Interviewer: The target is a DUF1330 domain-containing protein from Actinomycetes: MTIQLCVLLWARPGRADAMAAYEDTVLALLGEHDGRLLQRARTAPGAPDGVPDETQLIEFAGQAGFDGFLADPRRAALSSERDAAIARTELYPVTLDRA

The starting nanobody, numbered sequentially along its chain, is: QLQLQESGPGLVKPSETLSLTCTVSGGEVLAGLYFWSWIRQPPGKGLEWIGHILGFEGDNYNPSLENRVTISVDTSKNQFSLKLSSVTAADTAVYYCARINIYSRNPLGFDYRGQGTLVTVSS

The two are predicted to dock like this:
């Protein structure tokens, strides 16, 4: 079944551009795993402390694609860049309603 | 047939790092729709969620512990691990590794859990 996810990302202090660059690289892998980026939102300047710096809505056609994305060695190869840029990640399933 | 087995030292000195490993058999630690989680139960108290990991990147931690805790995955051994630094007597507990469906709304809502291992923090 289709899997829909919300991803919330907090950059380390001063590292929001590095986080965005890392996410550019990782999100480009989605298509090879039957996934797609539905929306990518960057938090506007002046937002309150504690809100995520980036929010993503991602979809996979099924569990096999999701498993393949998680296990992709190109993501593992980027772990140092991730750890230097991202302070916190939250990920949870959603159902995307049509407004 | 999924099984989870905790391993690591049962006694840790204060200020040192508690280090535990969970070996997963009958399944793969990078299998997708699951949080691979650490939970603990201090003596006479309820279960406390420590944190979880999804893949290499989806690590999240109990805010009360987040400065001291790291969870990581070793795919070559099909294991995930807990490190808890700067331990005190308050960290004495039975520690469990667990698998939780990512659709669960309860961070303690595991479908499989290890038997648990007692870790005592003492001089």
């Amino acid at each position: 079944m289709t899997i829909q996810l919300c991803v919330l990302l907090w950059a380390r202090p001063g590292r929001a551009d590095a986080m965005a660059a890392y996410e550019d690289t990782v999100l480009a892998l989605l298509g090879e795993h039957d996934g797609r980026l539905l929306q990518r939102a960057r938090t506007a300047p002046g937002a309150p402390d504690g809100v995520p710096d980036e929010t993503q809505l991602i979809e996979f056609a099924g569990q096999a694609g999701f498993d393949g994305f998680l296990a992709d060695p190109r993501r593992a190869a980027l772990s140092s860049e991730r750890d230097a840029a991202i302070a916190r990640t939250e990920l949870y399933p959603v159902t995307l309603d049509r407004a | 047939q999924l099984q989870l087995q905790e391993s690591g030292p049962g006694l840790v000195k204060p200020s040192e790092t508690l280090s535990l490993t969970c070996t997963v058999s009958g399944g793969e630690v990078l299998a997708g729709l699951y949080f691979w989680s650490w939970i603990r139960q201090p003596p006479g108290k309820g279960l406390e969620w420590i944190g979880h990991i999804l893949g290499f990147e989806g690590d999240n931690y109990n805010p009360s512990l987040e400065n001291r805790v790291t969870i990581s995955v070793d795919t070559s051994k099909n294991q995930f691990s807990l490190k808890l630094s700067s331990v005190t007597a308050a960290d004495t507990a039975v520690y469990y590794c667990a698998r939780i469906n990512i659709y669960s709304r309860n961070p303690l809502g595991f479908d499989y859990r290890g038997q648990g291992t007692l870790v005592t923090v003492s001089s």

Designer: Every structure and every effect on binding here is a computer prediction, not a measurement.

Interviewer: The first candidate is L54S, in CDR2, where the binder's Leu54 rests against target Leu70 and Leu91. What happens?

Designer: It is predicted to diminish binding, so the parent sequence stays. The variant cannot be placed reliably on the target. Serine is probably too small and polar to cover those two leucines.

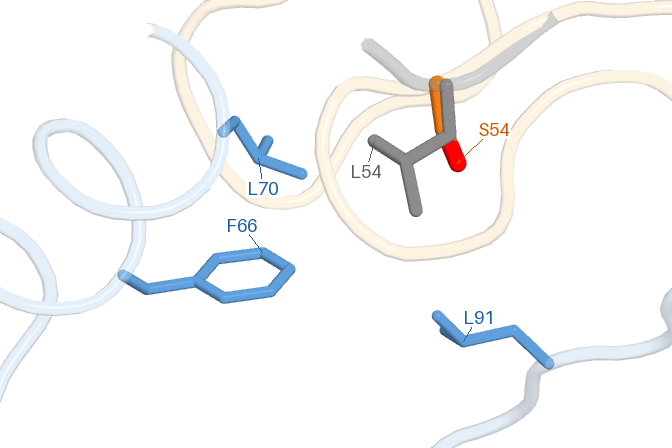
L54S overlaid on the parent pose near target Phe66, Leu70 and Leu91, with the old side chain gray, the new one orange and target residues blue. Dashes in these pictures mark polar contacts in a single prediction; some don't hold up in repeat predictions, and the text doesn't count them.

Interviewer: In CDR1, the backbone of Gly32 hydrogen-bonds to Asp67 on a target helix. How does G32E fare?

Designer: This candidate is expected to be a weaker binder, and its position on the target is uncertain. A side chain may crowd the close backbone approach, and an acidic one could also repel Asp67. Glycine stays.

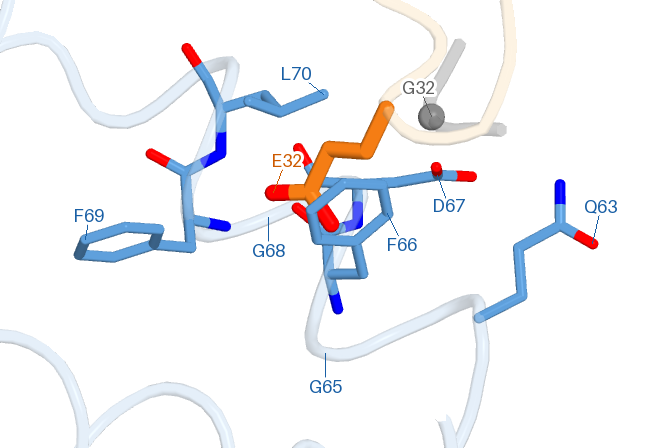
G32E overlaid on the parent pose, beside target Gln63, Phe66, Asp67 and Leu70.

Interviewer: Tyr103 in CDR3 lies against target Pro93. What about Y103F, which removes only the hydroxyl?

Designer: That is predicted to destabilize the complex and is not kept. No dependable arrangement emerges. The hydroxyl seems to matter, but it has no clear hydrogen-bond partner on the target, so the contacts do not explain why.

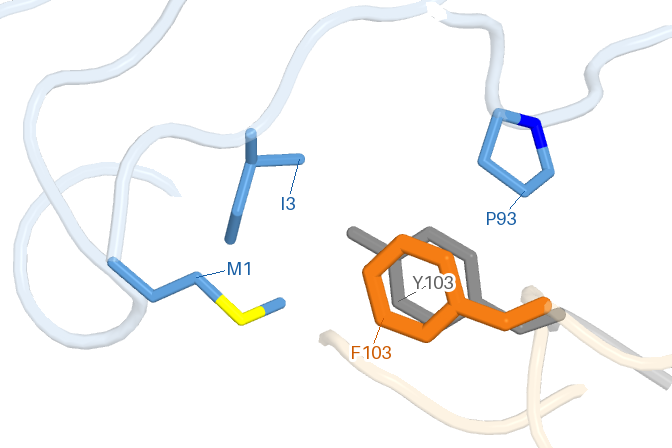
Y103F with target Met1, Ile3 and Pro93.

Interviewer: Ala31 in CDR1 only grazes target Asp67. What does A31N do?

Designer: It is predicted to boost binding and becomes the parent sequence. Asn31 hydrogen-bonds to target Gln63, which alanine's methyl group cannot do. Elsewhere, binder Leu33 loses its contact with target Phe66, and binder Phe56 with target Ala76, while binder Glu57 is no longer near the like charge of target Glu23. The new bond and reduced repulsion plausibly outweigh the lost packing.

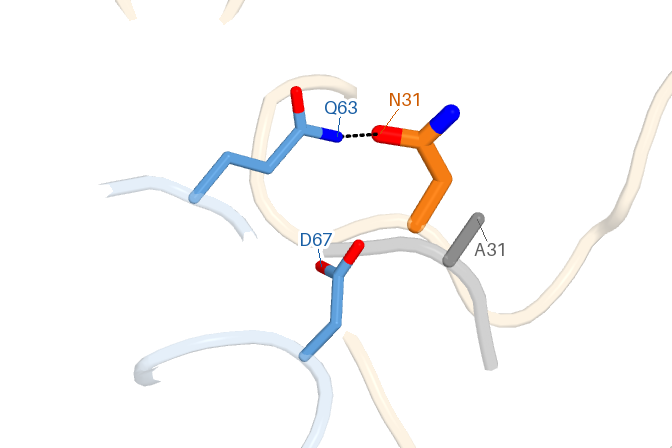
A31N with target Gln63 and Asp67.

Interviewer: Ile102 in CDR3 also sits against target Pro93. How does the conservative substitution I102V compare?

Designer: It is expected to be a much weaker binder, so isoleucine remains. There is no trustworthy model of the bound variant. Valine is just one carbon smaller, which suggests that this hydrophobic contact depends on isoleucine's full reach.

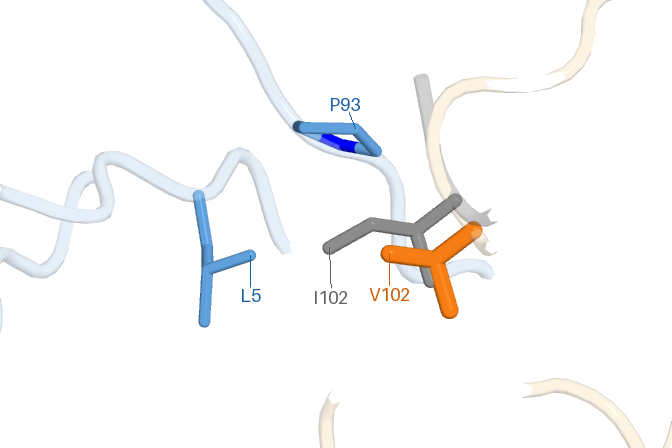
I102V with target Leu5 and Pro93.

Interviewer: In the current parent sequence, Tyr103 touches both Met1 and Pro93 of the target. What follows from Y103V?

Designer: Binding is predicted to diminish sharply, and tyrosine is retained. The variant finds no convincing placement. A short, branched side chain probably cannot span the surface that the tyrosine ring covers.

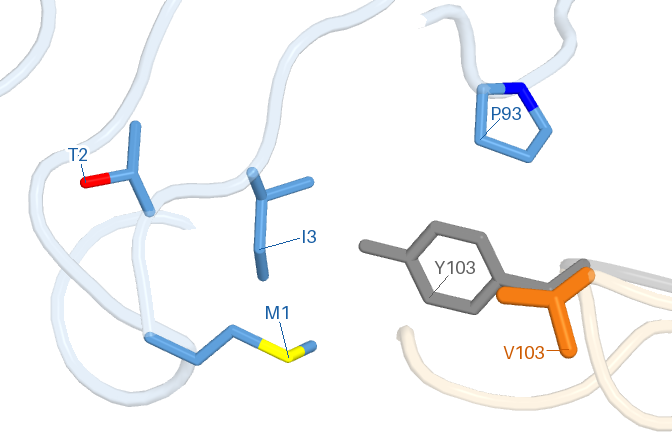
Y103V overlaid on the parent pose, near target Met1, Thr2, Ile3 and Pro93.

Interviewer: Asn60 in CDR2 lightly brushes Arg88, Thr89 and Glu90 on a target strand. What about N60D?

Designer: It is predicted to destabilize the complex, so Asn60 stays. Aspartate has nearly the same shape but puts a negative charge close to target Glu90, making repulsion the likely cost.

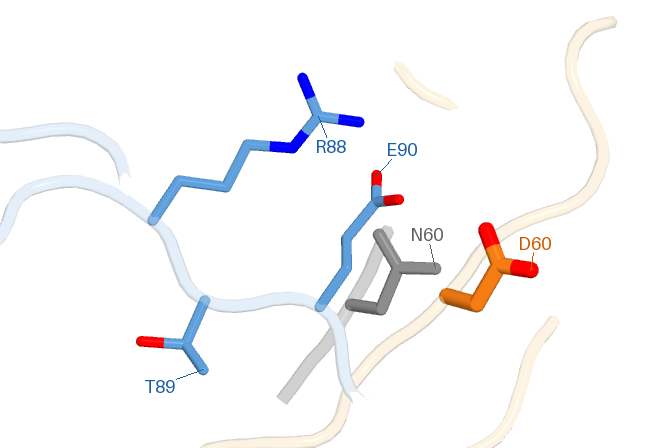
N60D with target Arg88, Thr89 and Glu90.

Interviewer: F56E+D59T changes two CDR2 residues. Phe56 has only marginal contact with target Leu70, as does Asp59 with target Thr89. What is the result?

Designer: The pair is predicted to boost binding greatly, and both substitutions enter the parent sequence. Thr59 forms a backbone-to-backbone hydrogen bond with target Thr89. Glu56 only skims target Leu70 and Arg82, and binder Tyr103 loses its contact with target Met1. Threonine favors an extended backbone, which may help it pair with the target strand, while glutamate may suit a lightly buried spot near arginine. Neither substitution can be credited alone.

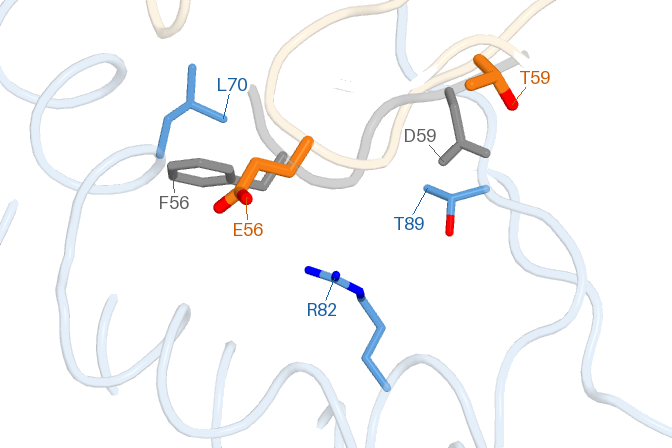
F56E+D59T with target Leu70, Arg82 and Thr89.

Interviewer: Binder Gly58 just reaches target Thr89 and Leu91, and Thr59 now makes that backbone bond. How does G58T+T59N do?

Designer: It is expected to be a weaker binder and is set aside. Thr58 does settle against target Thr89 and Leu91, but Asn59 loses the backbone bond, and binder Glu57 no longer leans on Thr89. The lost strand pairing may outweigh the added packing, though the two substitutions are not separated.

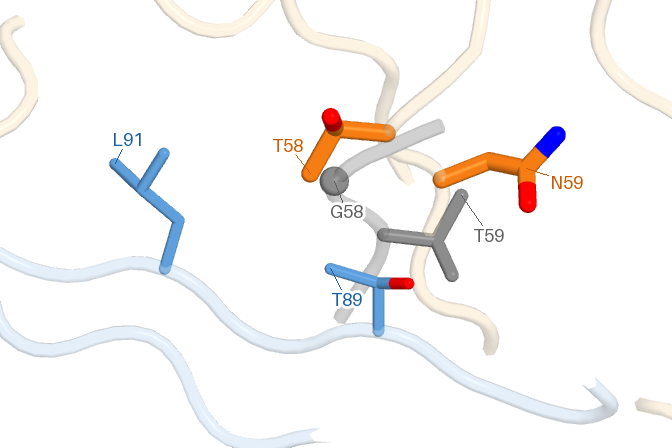
G58T+T59N with target Thr89 and Leu91.

Interviewer: Leu33 in CDR1 currently rests on target Gln63. What does L33F bring?

Designer: It is predicted to destabilize the complex substantially, so leucine stays. Phe33 still contacts Gln63, leaving the size of the loss unexplained. The larger, rigid ring may simply fit this part of the loop poorly.

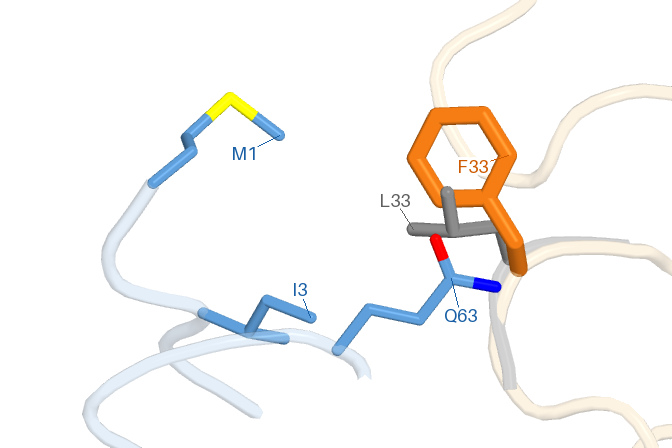
L33F with target Met1, Ile3 and Gln63.

Interviewer: G32Y+L33Q replaces both the glycine bonded to target Asp67 and the leucine against target Gln63. And the outcome?

Designer: This candidate is expected to be a far weaker binder, and the parent sequence stands. Its bound arrangement is unresolved. Tyrosine may crowd position 32, as glutamate might have, and glutamine gives up leucine's hydrophobic character. Either or both could be responsible.

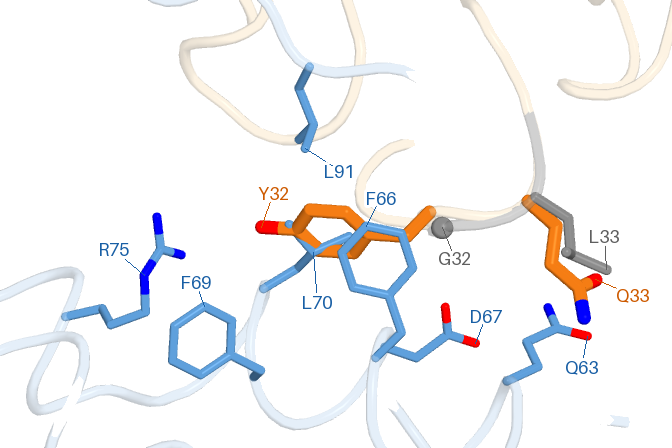
G32Y+L33Q overlaid on the parent pose, near target Gln63, Phe66, Asp67 and Leu70.

Interviewer: What about T59Q alone, at the CDR2 residue whose backbone pairs with target Thr89?

Designer: It is predicted to diminish binding, so threonine is kept. Gln59 preserves the backbone bond, but binder Glu57 again loses its contact with Thr89. That bond is apparently only part of the story, and threonine's branched side chain may help hold the neighboring loop in shape.

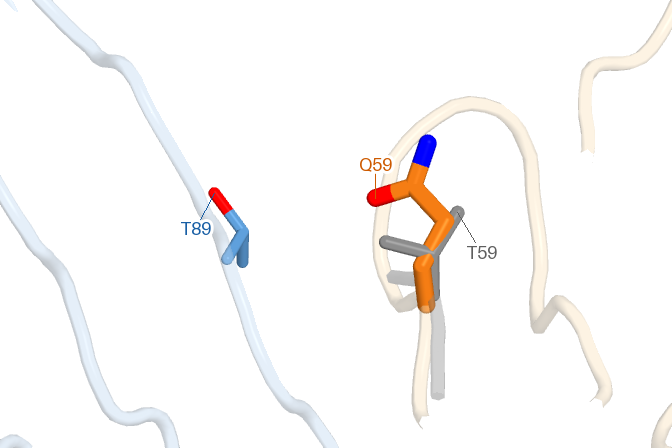
T59Q with target Thr89.

Interviewer: Phe35 in CDR1 sits at the fringe of target Leu91, Tyr92 and Pro93, while binder Tyr103 lies on Pro93. How does F35W+Y103R fare?

Designer: The combination is predicted to destabilize the complex severely and is dropped. Trp35 now presses against target Pro93, and binder Asn60 gains a hydrogen bond to target Tyr92, but Arg103 contacts target Met1 instead of Pro93. Losing tyrosine is a plausible cause, given the other substitutions at 103, although tryptophan may contribute.

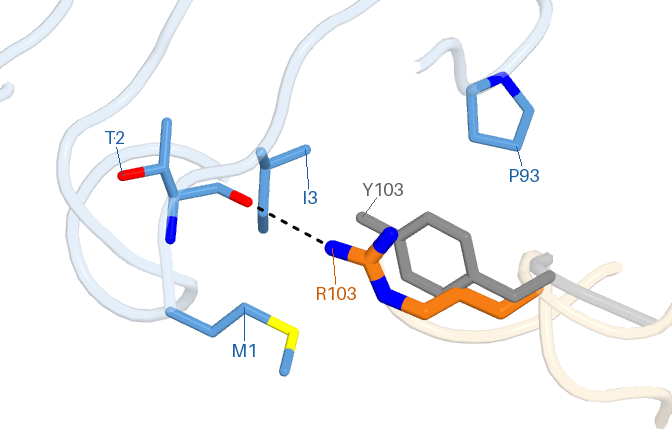
The Y103R substitution with target Met1, Thr2, Ile3 and Pro93.

Interviewer: G58Y puts a large ring in CDR2, where glycine scarcely meets target Thr89 and Leu91. What happens?

Designer: It is predicted to stabilize the complex and becomes the parent sequence. Tyr58 nestles against target Val7, Leu70, Thr89 and Leu91. Binder Asn60 gains a hydrogen bond to target Tyr92, while binder Glu57 gives up its Thr89 contact. The ring probably fills a largely hydrophobic space between the target's helix and strands that glycine leaves empty.

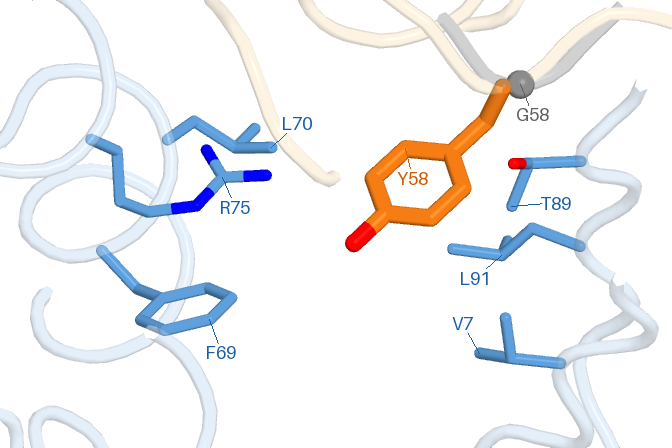
G58Y with target Val7, Leu70, Thr89 and Leu91.

Interviewer: Binder Asn31 and Asn60 now hydrogen-bond to target Gln63 and Tyr92, respectively. What does N31K+N60Y do?

Designer: It is expected to be a weaker binder, so both asparagines stay. Both of those bonds disappear. Lys31 lies against target Asp67, and Tyr60 runs along target Glu90, Leu91 and Tyr92, bonding to the Leu91 backbone. Binder Leu33 gains target Ile3 and Phe66, but binder Leu54 loses Leu91, and Tyr58 trades target Val7 and Leu70 for Glu90. The new contacts seem not to repay the lost bonds and disturbed hydrophobic packing.

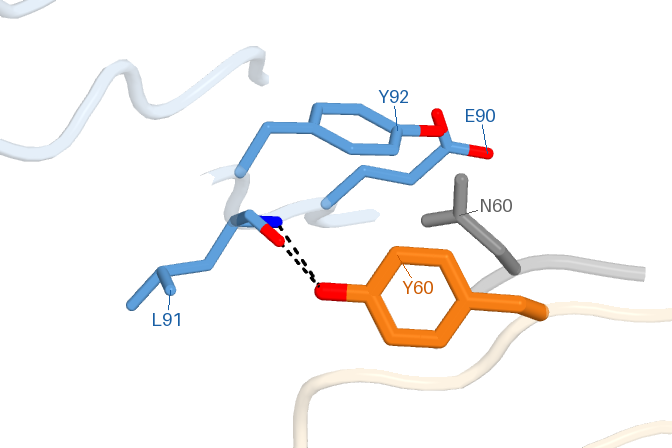
The N60Y substitution with target Glu90, Leu91 and Tyr92.

Interviewer: N31D+I100G alters the asparagine bonded to target Gln63 and a CDR3 isoleucine with no persistent target contact. How does it compare?

Designer: It is predicted to diminish binding greatly and is not carried forward. Asp31 keeps the Gln63 bond but sits near the like charge of target Asp67, and Gly100 still makes no lasting contact. Binder Tyr58 gains a hydrogen bond to target Arg75 but loses Val7, and binder Asn60 loses its bond to Tyr92. Repulsion, a more flexible CDR3, or both could account for the result.

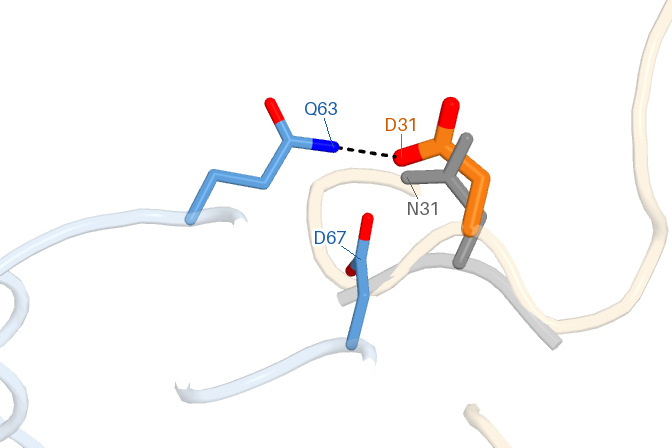
The N31D substitution with target Gln63 and Asp67.

Interviewer: Which candidate is best overall?

Designer: The one carrying A31N+F56E+G58Y+D59T, which has a confidently modelled interface and is expected to be a much stronger binder than the starting nanobody: QLQLQESGPGLVKPSETLSLTCTVSGGEVLNGLYFWSWIRQPPGKGLEWIGHILGEEYTNYNPSLENRVTISVDTSKNQFSLKLSSVTAADTAVYYCARINIYSRNPLGFDYRGQGTLVTVSS

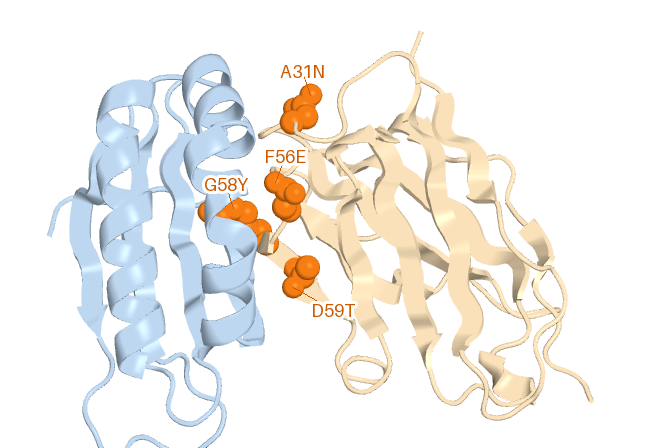
The whole final complex, with the target pale blue, the binder pale orange and side chains that differ from the start as orange spheres.

Interviewer: So what does this target want from a binder?

Designer: The predictions favor a CDR2 that covers the hydrophobic patch around target Leu70 and Leu91, using leucine at 54 and tyrosine at 58. Alongside, binder Thr59 pairs with the backbone of target Thr89, and Asn60 bonds to target Tyr92. Acidic residues suit the target's arginines: binder Glu57 forms salt bridges with Arg75 and Arg82, and framework Glu66 with Arg88.

In CDR1, they favor Leu30 against target Ala71, a neutral amide at 31 and leucine at 33 for target Gln63, and glycine at 32 for the close approach to target Asp67. In CDR3, Ile102 and Tyr103 cover target Pro93, and even their near relatives are predicted to diminish binding.

They disfavor negative charge beside target Asp67 or Glu90, smaller side chains at binder positions 54, 102 and 103, and extra bulk at 32 or 33. Added bulk appears to help where it fills empty space without displacing the hydrophobic contacts around it.